The target is a bacterial globin domain-containing protein.

Target sequence: MLDQKTIDIIKSTVPVLKTHGVEITTTFYKNMFEKNPEIKPLFNMDRQESGEQPKALAMAILSSAQNIDNLPAIMPVVNRIAEIHCNAGVKEEHYPIIGSNLLFAIKQVLGDAATDEIMDAWEKTYGVLAGIFIDVEKKIYLSRQ

Starting minibinder sequence: MEDLYDKLFEMDQEEQQEFLKELIRELRREYPSPEADEAWEAVTPSPAGVAVALEYYLEIRRR

This is the structural model for those sequences.
């Protein structure tokens, strides 16, 4: 689904994600909770206060970028995360909120390094991953009925 | 104090996988549980499982 150009661009950001990933996710959570406080109940606030949650998300983003060209290999991980999302009450409408705040945070932290090409690649990549999670989570919710 | 996330960010993903496998191997010996088995199953097939396996690992260590 992602073209090779997009994959190559996402992989080229791996060194930046290793260096600045926690900055990105810290910015992401700060802005998202300020603008969308209604989403806060989905998150473990003890892990936010300890700094653990931004690090956990940064590791997940890094892993996604490193493995974006091998989606079959990440599906067991996706399925485990989707279960966690459903247990927390994550819904389809949360994904645009998360996506817009993540893209904002990437652009904010990377500054001039966040070219239009890089931002377009991350937008497309988020769209693909979000679609996969949404589909898996819909099946999980249906199975629980 | 150095935490596990900071240490893992310094590694490539194959190093991360092997490092976490060793931690989880010890965890399974010390605290056998279905959750510890889940951590092992998440990390062993691929480096892609490191993030999820670490979440299981840390959750067990918090007990």
């Amino acid at each position: 689904m992602l073209d090779q150009k997009t994959i190559d661009i996402i992989k080229s950001t791996v060194p930046v994600l290793k260096t600045h990933g926690v900055e990105i996710t810290t910015t992401f959570y700060k802005n998202m909770f300020e603008k969308n406080p209604e989403i806060k109940p989905l998150f473990n606030m003890d892990r936010q206060e300890s700094g653990e949650q931004p690090k956990a998300l940064a590791m997940a983003i890094l892993s996604s970028a490193q493995n974006i060209d091998n989606l079959p290999a990440i599906m067991p991980v996706v399925n485990r995360i989707a279960e966690i999302h459903c247990n927390a009450g994550v819904k389809e409408e949360h994904y645009p909120i998360i996506g817009s705040n993540l893209l904002f945070a990437i652009k904010q932290v990377l500054g001039d390094a966040a070219t239009d090409e890089i931002m377009d690649a991350w937008e497309k990549t988020y769209g693909v991953l979000a679609g996969i999670f949404i589909d898996v989570e819909k099946k999980i919710y249906l199975s629980r009925q | 104090m150095e935490d596990l996330y900071d240490k893992l960010f310094e590694m490539d993903q194959e190093e991360q996988q092997e490092f976490l496998k060793e931690l989880i191997r010890e965890l399974r010996r010390e605290y056998p549980s279905p959750e510890a088995d889940e951590a092992w199953e998440a990390v062993t097939p691929s480096p892609a499982g490191v993030a999820v396996a670490l979440e299981y690992y840390l959750e067990i260590r918090r007990r």

All structures and binding outcomes here are computed predictions, not measurements.

## Candidate 1: Phe9→Met and Leu58→Tyr

Binder Phe9, in helix 1, rests against target Val22, Ala58, Met59 and Leu62, while binder Leu58, in helix 4, only grazes target Glu52. The variant is predicted to enhance affinity and becomes the parent sequence, on which further mutations are made.

Met9 packs against target Lys18, Met59 and Leu62, and Tyr58 against target Glu52 and Lys55. Binder Tyr5 trades target Glu52 and Ala56 for Val22 and Ala58, and binder Val50 reaches target Met59. Flexible methionine may make room for Tyr5 while Tyr58 covers more surface, but either mutation could carry the gain.

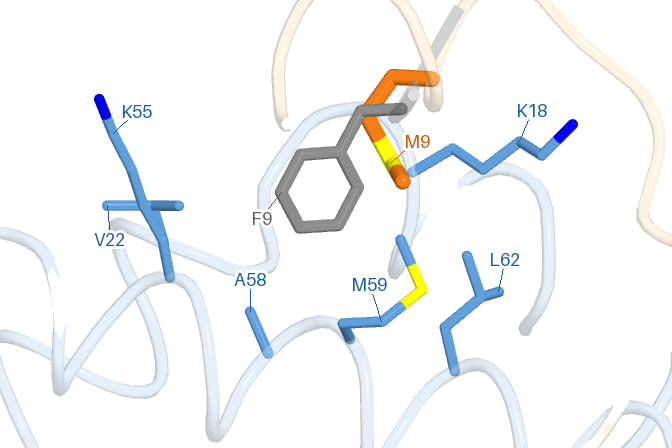
Phe9→Met, with the old side chain gray, the new one orange, and target residues including Lys18, Met59 and Leu62 blue. Each close-up shows one of several predicted models, with close polar atoms joined by dashes; the text counts only contacts that most of the models share.

## Candidate 2: Ala48→Thr, Tyr58→Asp and Arg62→His

In binder helix 4, Ala48 hydrogen-bonds through its backbone to target Ser63 and touches Asn67 and Ile74. Tyr58 lies against target Glu52 and Lys55, and Arg62 skims target Asp46, Arg47 and Glu52. Predicted binding after these mutations is greatly reduced.

Thr48 retains only target Asn67. Asp58 puts negative charge beside target Glu52, although His62 hydrogen-bonds to that residue. Lost packing and charge repulsion probably outweigh the new bond.

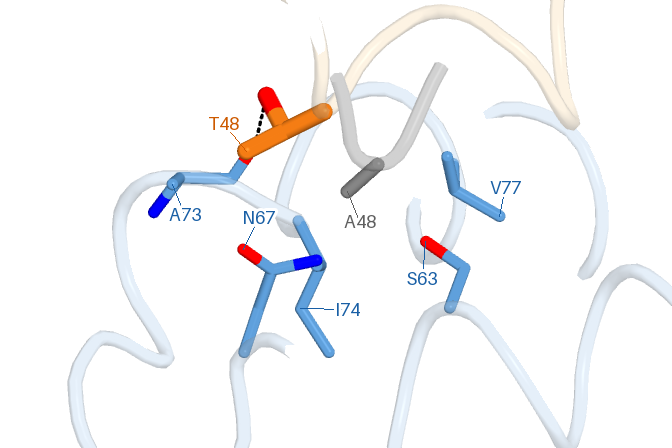
Ala48→Thr beside target Ser63, Asn67 and Ile74.

## Candidate 3: Tyr5→Gln, Leu54→Asp and Glu55→Leu

Binder Tyr5, in helix 1, contacts target Val22, Lys55, Ala58 and Met59. In binder helix 4, Leu54 touches target Met59 and Glu55 forms a salt bridge with target Arg47. This candidate is predicted to bind far more weakly than the parent sequence.

It has no reliable placement on the target. Making two hydrophobic contacts polar while removing a charge pair is a plausible cause.

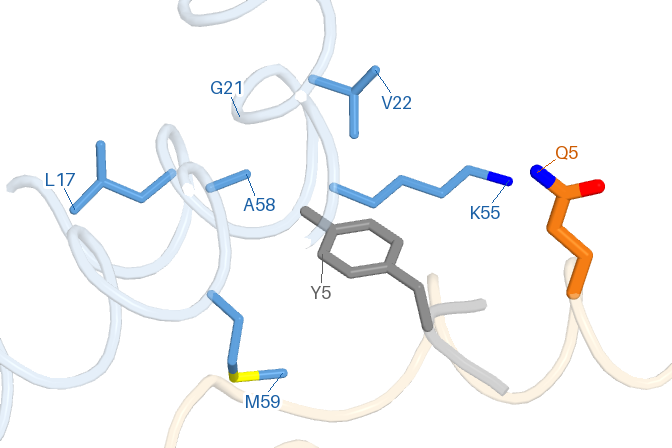
Tyr5→Gln, overlaid on the parent's pose, near target Val22, Lys55, Ala58 and Met59.

## Candidate 4: Met9→Arg and Ser46→Lys

Binder Met9 sits against target Lys18, Met59 and Leu62, and Ser46, in a binder loop, brushes target Ala73. The variant is predicted to lower affinity sharply.

The bound arrangement is uncertain, so new contacts cannot be assigned. Arginine probably fits poorly where its charge would meet hydrophobic side chains and a positive lysine.

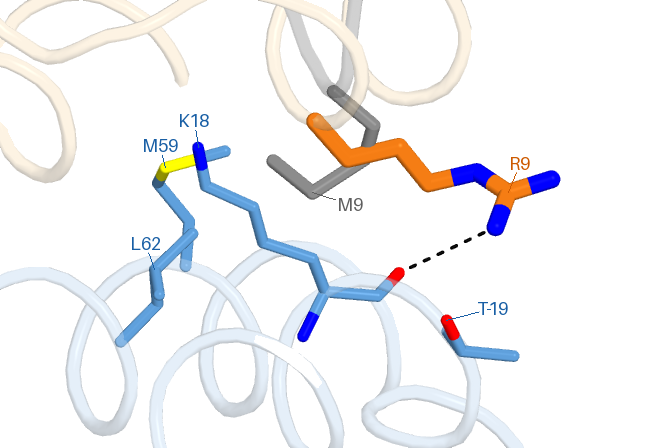
Met9→Arg near target Lys18, Met59 and Leu62.

## Candidate 5: Asp3→Lys and Met9→Arg

The same Met9 mutation now accompanies a charge reversal at binder Asp3, a loop residue paired with target Lys55. Computed binding falls steeply.

Again no dependable complex emerges. Arg9 is the shared suspect, but it is never tested alone, and Lys3 could turn an attraction into a repulsion.

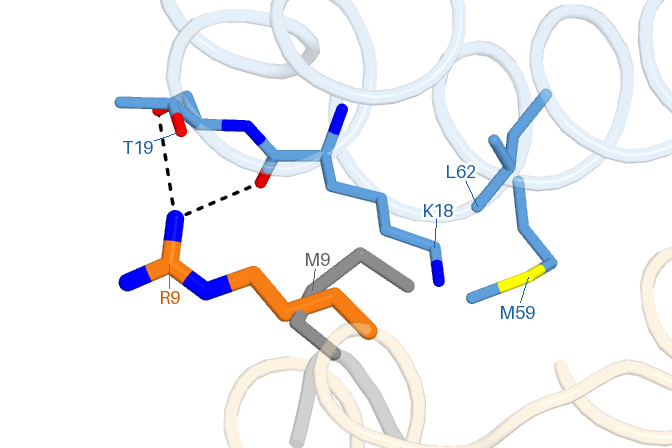
Met9→Arg with target Lys18, Thr19, Met59 and Leu62.

## Candidate 6: Pro47→Asn and Ala48→Thr

At the start of binder helix 4, Pro47 lightly touches target Ser63, to which the Ala48 backbone hydrogen-bonds. This candidate is expected to bind much more weakly than the parent sequence.

Asn47 hydrogen-bonds to target Asn67. Thr48 bonds to the backbone of target Ala73 and packs against Asn67, Ala73 and Ile74. Yet both Thr48 candidates lose the bond to target Ser63, suggesting that a branched side chain disturbs the close fit alanine allows.

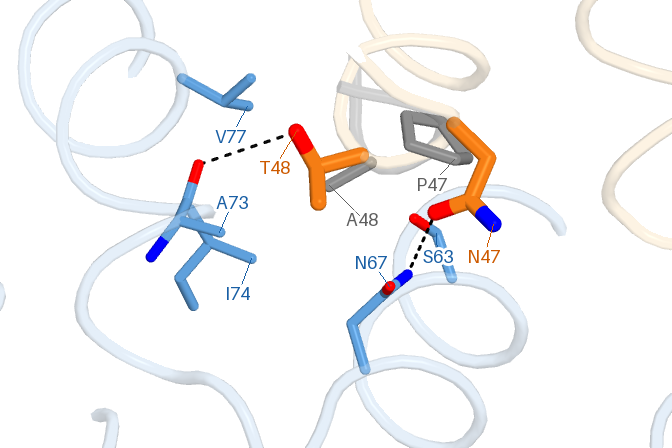
Ala48→Thr and Pro47→Asn beside target Ser63, Asn67, Ala73 and Ile74.

## Candidate 7: Met9→Gln and Ser46→Trp

These mutations replace the binder methionine that touches target Lys18, Met59 and Leu62, and the loop serine near target Ala73. The variant is modelled as having far lower affinity.

Its position on the target is unresolved. Glutamine is uncharged and about methionine's size, so position 9 may need hydrophobic character specifically, though bulky Trp46 could also be responsible.

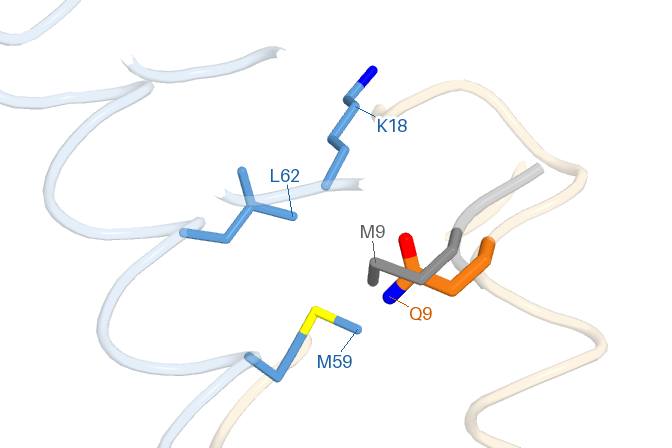
Met9→Gln near target Lys18, Met59 and Leu62.

## Candidate 8: Met11→Tyr and Gly49→Val

Binder loop residue Met11 makes a backbone hydrogen bond to target Lys18, and Gly49, in binder helix 4, just reaches target Val77. Predicted binding after the pair is much reduced.

No trustworthy pose shows why. Glycine has no side chain, so valine might hold the helix away from the target, or tyrosine might disturb the loop.

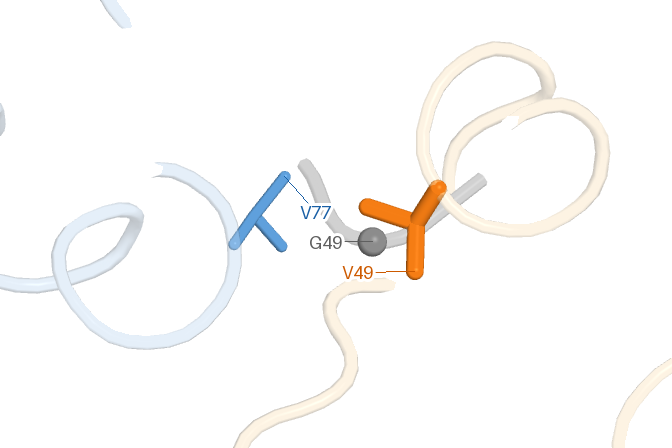
Gly49→Val next to target Val77.

## Candidate 9: Glu55→Asp and Glu59→Asp

Two acids in binder helix 4 each shorten by one carbon. Glu55 pairs with target Arg47, which Glu59 only grazes. This candidate is predicted to bind more strongly than the parent sequence and replaces it.

Asp55 keeps the salt bridge, Asp59 stays marginal, and binder Arg62 gains packing against target Asp46. A shorter acid may give up less freedom on pairing, although the two mutations are not separated.

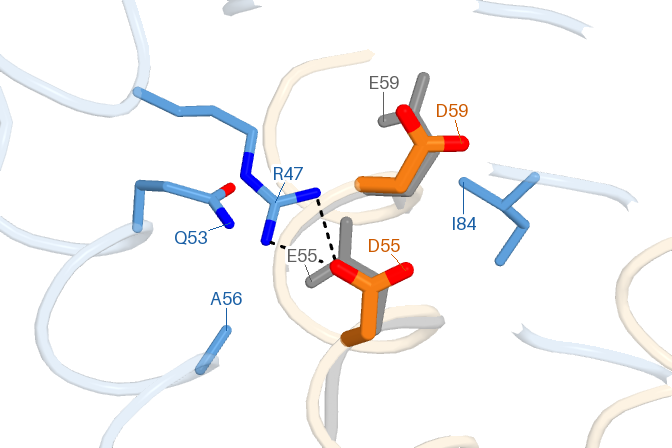
Glu55→Asp and Glu59→Asp near target Arg47, Gln53, Ala56 and Ile84.

## Candidate 10: Glu41→Arg, Pro45→Gly and Arg62→Asp

In binder helix 3, Glu41 forms a salt bridge with target Arg80, and Pro45 has no lasting contact. Binder Arg62 lies against target Asp46, Arg47 and Glu52, pairing with the last. The variant is predicted to enhance affinity, and all three mutations enter the parent sequence.

Both salt bridges disappear. Arg41 and Gly45 make no stable contact, and Asp62 sits near the like charge of target Glu52. Binder Val52 gains packing against target Ile81, which may help, but the contacts do not fully explain the gain.

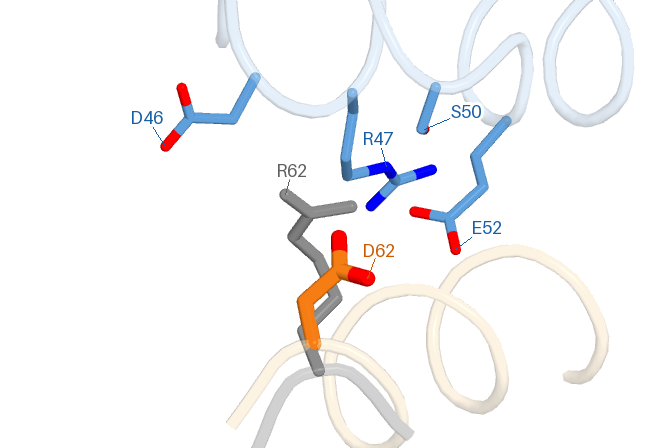
Arg62→Asp near target Asp46, Arg47 and Glu52.

## Candidate 11: Asp59→Ala and Asp62→His

Binder Asp59 skims target Arg47, and binder Asp62 lies close to target Glu52. Predicted binding is reduced when both acids are replaced.

Ala59 remains marginal, while His62 packs against target Asp46 and Arg47. That looks helpful locally, so the loss may instead reflect less negative charge around target Arg47.

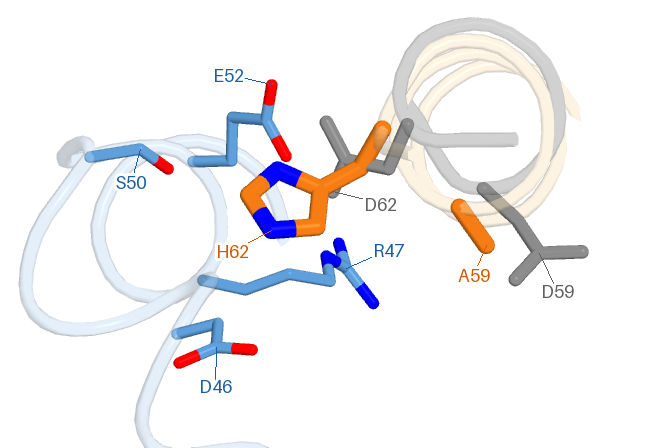
Asp62→His and Asp59→Ala near target Asp46, Arg47 and Glu52.

## Candidate 12: Ile24→Val and Tyr31→Lys

Neither Ile24, in binder helix 2, nor Tyr31, in a binder loop, consistently touches the target. This candidate is expected to bind more weakly than the parent sequence.

The replacements also stay off the interface, and binder Asp55 gains contact with target Ala56. The contacts leave the loss unexplained, though the binder's own fold may be affected.

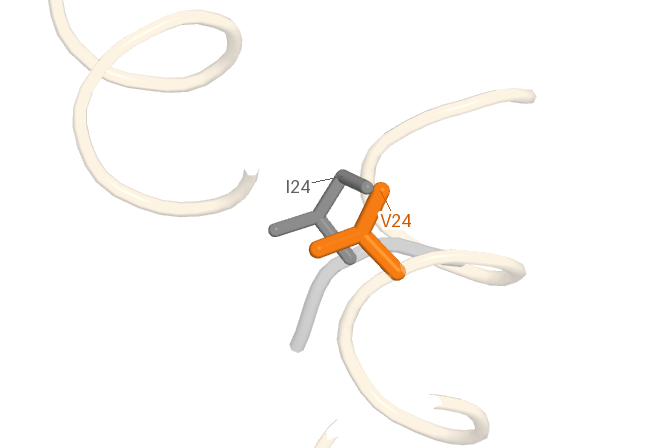
Ile24→Val, with no target residue close enough to draw.

## Candidate 13: Lys21→Ile and Ile24→Val

Both residues lie in binder helix 2, without lasting target contact. The variant is predicted to roughly preserve affinity, and the parent sequence is retained.

Neither new side chain engages the target, though binder Val52 loses its packing against target Ile81. Val24 appears tolerable here, which points tentatively to Lys31 in the previous candidate.

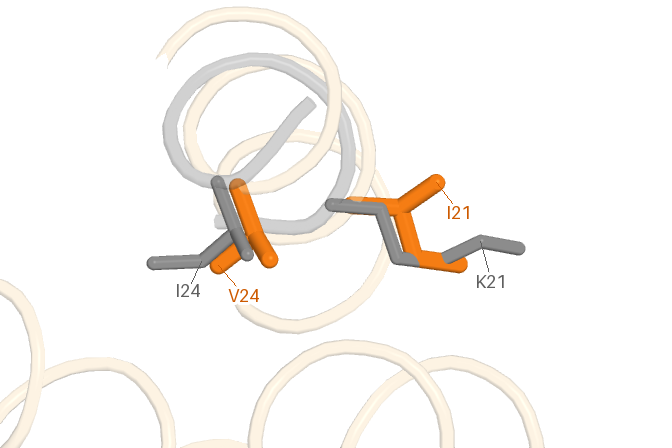
Lys21→Ile and Ile24→Val, with no target residue within drawing range.

## Candidate 14: Tyr5→Phe and Asp55→Val

Binder Tyr5 nestles against target Val22, Lys55, Ala58 and Met59. Binder Asp55 holds target Arg47 through a salt bridge and a backbone hydrogen bond. Computed binding after these mutations drops sharply.

Phe5 keeps the same partners. Val55 loses both links and merely brushes target Ala56, and binder Tyr58 loses target Lys55. Removing the acid is the likelier cause, although the tyrosine hydroxyl may also matter.

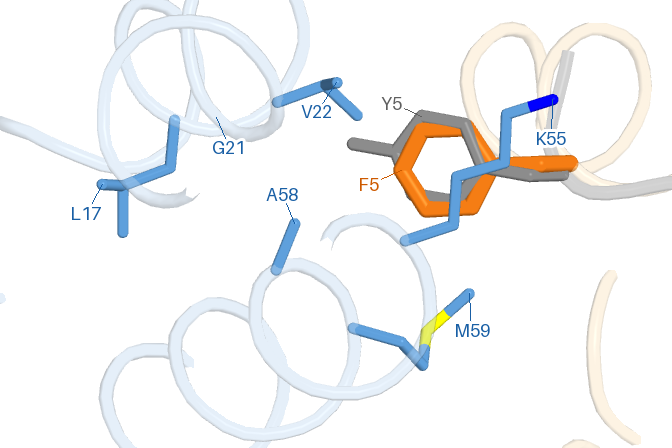
Tyr5→Phe among target Val22, Lys55, Ala58 and Met59.

## Candidate 15: Arg41→Leu and Ala42→Leu

In binder helix 3, Arg41 has no persistent contact and Ala42 grazes target Val77. This candidate is predicted to bind more weakly than the parent sequence.

Leu41 stays clear of the target, while Leu42 packs against target Pro76, Val77 and Arg80. Binder Val52 loses target Ile81, but candidate 13 tolerates that loss, so the contacts offer no clear explanation.

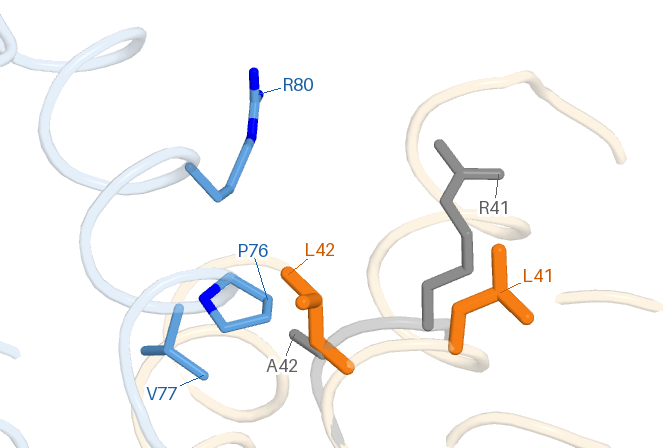
Ala42→Leu and Arg41→Leu with target Pro76, Val77 and Arg80.

## Candidate 16: Leu54→Phe and Asp62→Asn

In binder helix 4, Leu54 touches target Met59 and Asp62 neighbors target Glu52. The variant is predicted to lower affinity.

Phe54 spreads across target Lys55, Ala56 and Met59, and Asn62 hydrogen-bonds to target Glu52. More contacts need not mean a better fit: the ring may crowd the interface, or losing negative charge may hurt, as suspected in candidate 11.

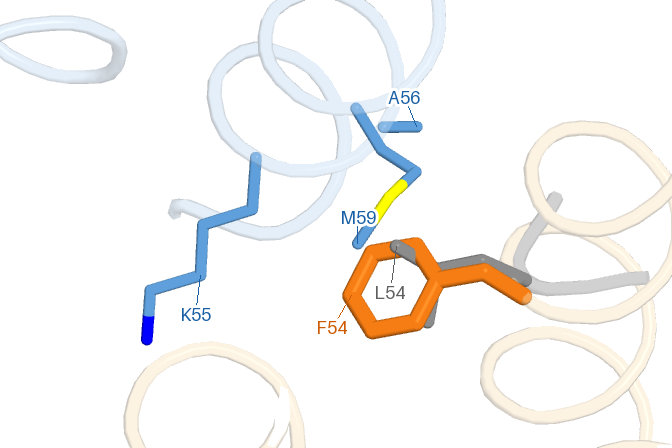
Leu54→Phe beside target Lys55, Ala56 and Met59.

## Candidate 17: Ser46→Trp and Tyr58→Lys

Binder Ser46 lightly contacts target Ala73, Ile74 and Val77, and binder Tyr58 rests on target Glu52 and Lys55. Predicted binding is greatly reduced.

The complex cannot be modelled reliably, as with every candidate that enlarges Ser46, so that loop may have little room. Lys58 also removes a ring and could repel target Lys55.

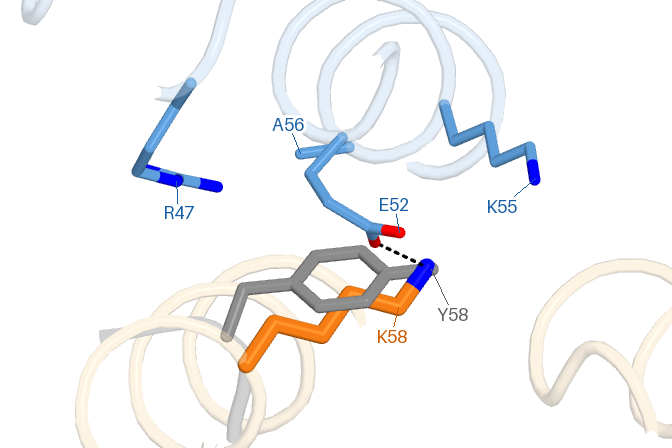
Tyr58→Lys near target Arg47, Glu52 and Lys55.

## Candidate 18: Asp3→Glu and Ala42→Asp

Binder Asp3 forms a salt bridge with target Lys55, and binder Ala42 just reaches target Val77. This candidate is expected to bind more weakly than the parent sequence.

Glu3 keeps its bridge, and Asp42 adds one to target Arg80. Binder Ala48 gains target Val77 but loses its backbone bond to target Ser63, suggesting that the binder shifts into a less favorable position.

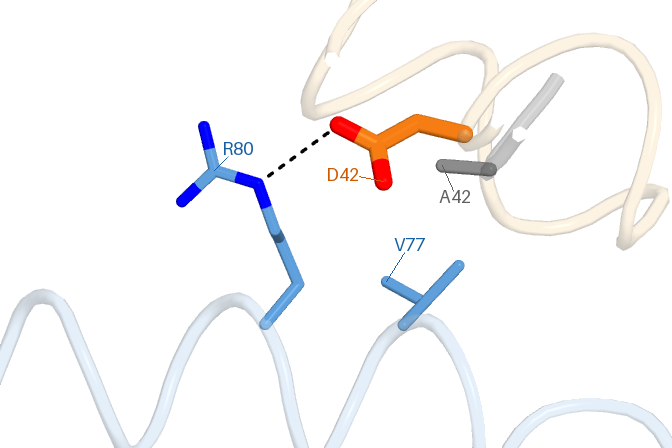
Ala42→Asp beside target Val77 and Arg80.

## What the predictions favor

Candidate 10 is the best design, with predicted binding far better than the start. It carries Phe9→Met, Glu41→Arg, Pro45→Gly, Glu55→Asp, Leu58→Tyr, Glu59→Asp and Arg62→Asp.

Final sequence: MEDLYDKLMEMDQEEQQEFLKELIRELRREYPSPEADEAWRAVTGSPAGVAVALDYYYDIRDR

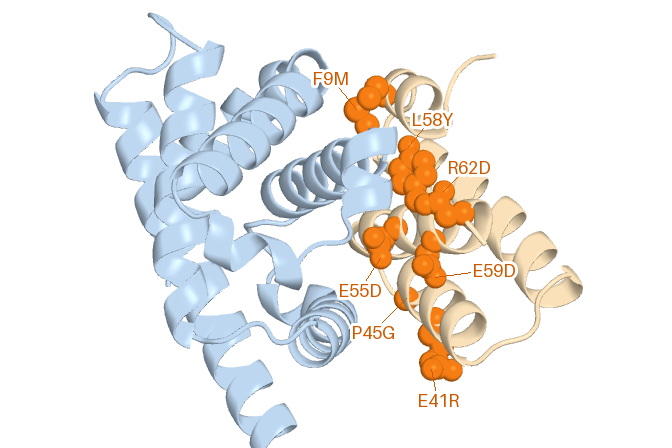
The final complex, with the target pale blue, the binder pale orange, and side chains that differ from the start as orange spheres.

The predictions favor a hydrophobic cluster around target Met59, built from binder Tyr5, Leu8, Met9, Val50, Ala51 and Leu54, with an aromatic ring at 5 and a flexible nonpolar side chain at 9. Binder Val52 extends the packing to target Val77 and Ile81, and Tyr58 lays its ring against target Glu52 and Lys55.

Around this cluster, they favor binder acids at 3 and 55 to pair with target Lys55 and Arg47 respectively, and, less certainly, aspartates at 59 and 62. The best design also keeps hydrogen bonds from binder Gln13 to target Asn67, and from the Met11 and Ala48 backbones to target Lys18 and Ser63.

Because the mutations come in groups, these preferences are inferences. The predictions argue against polar residues at binder position 9, larger side chains at 46, 48 and 49, and losing the acid at 55 or the ring at 58. They also discourage adding contacts at the rim at the expense of the close fit of helix 4.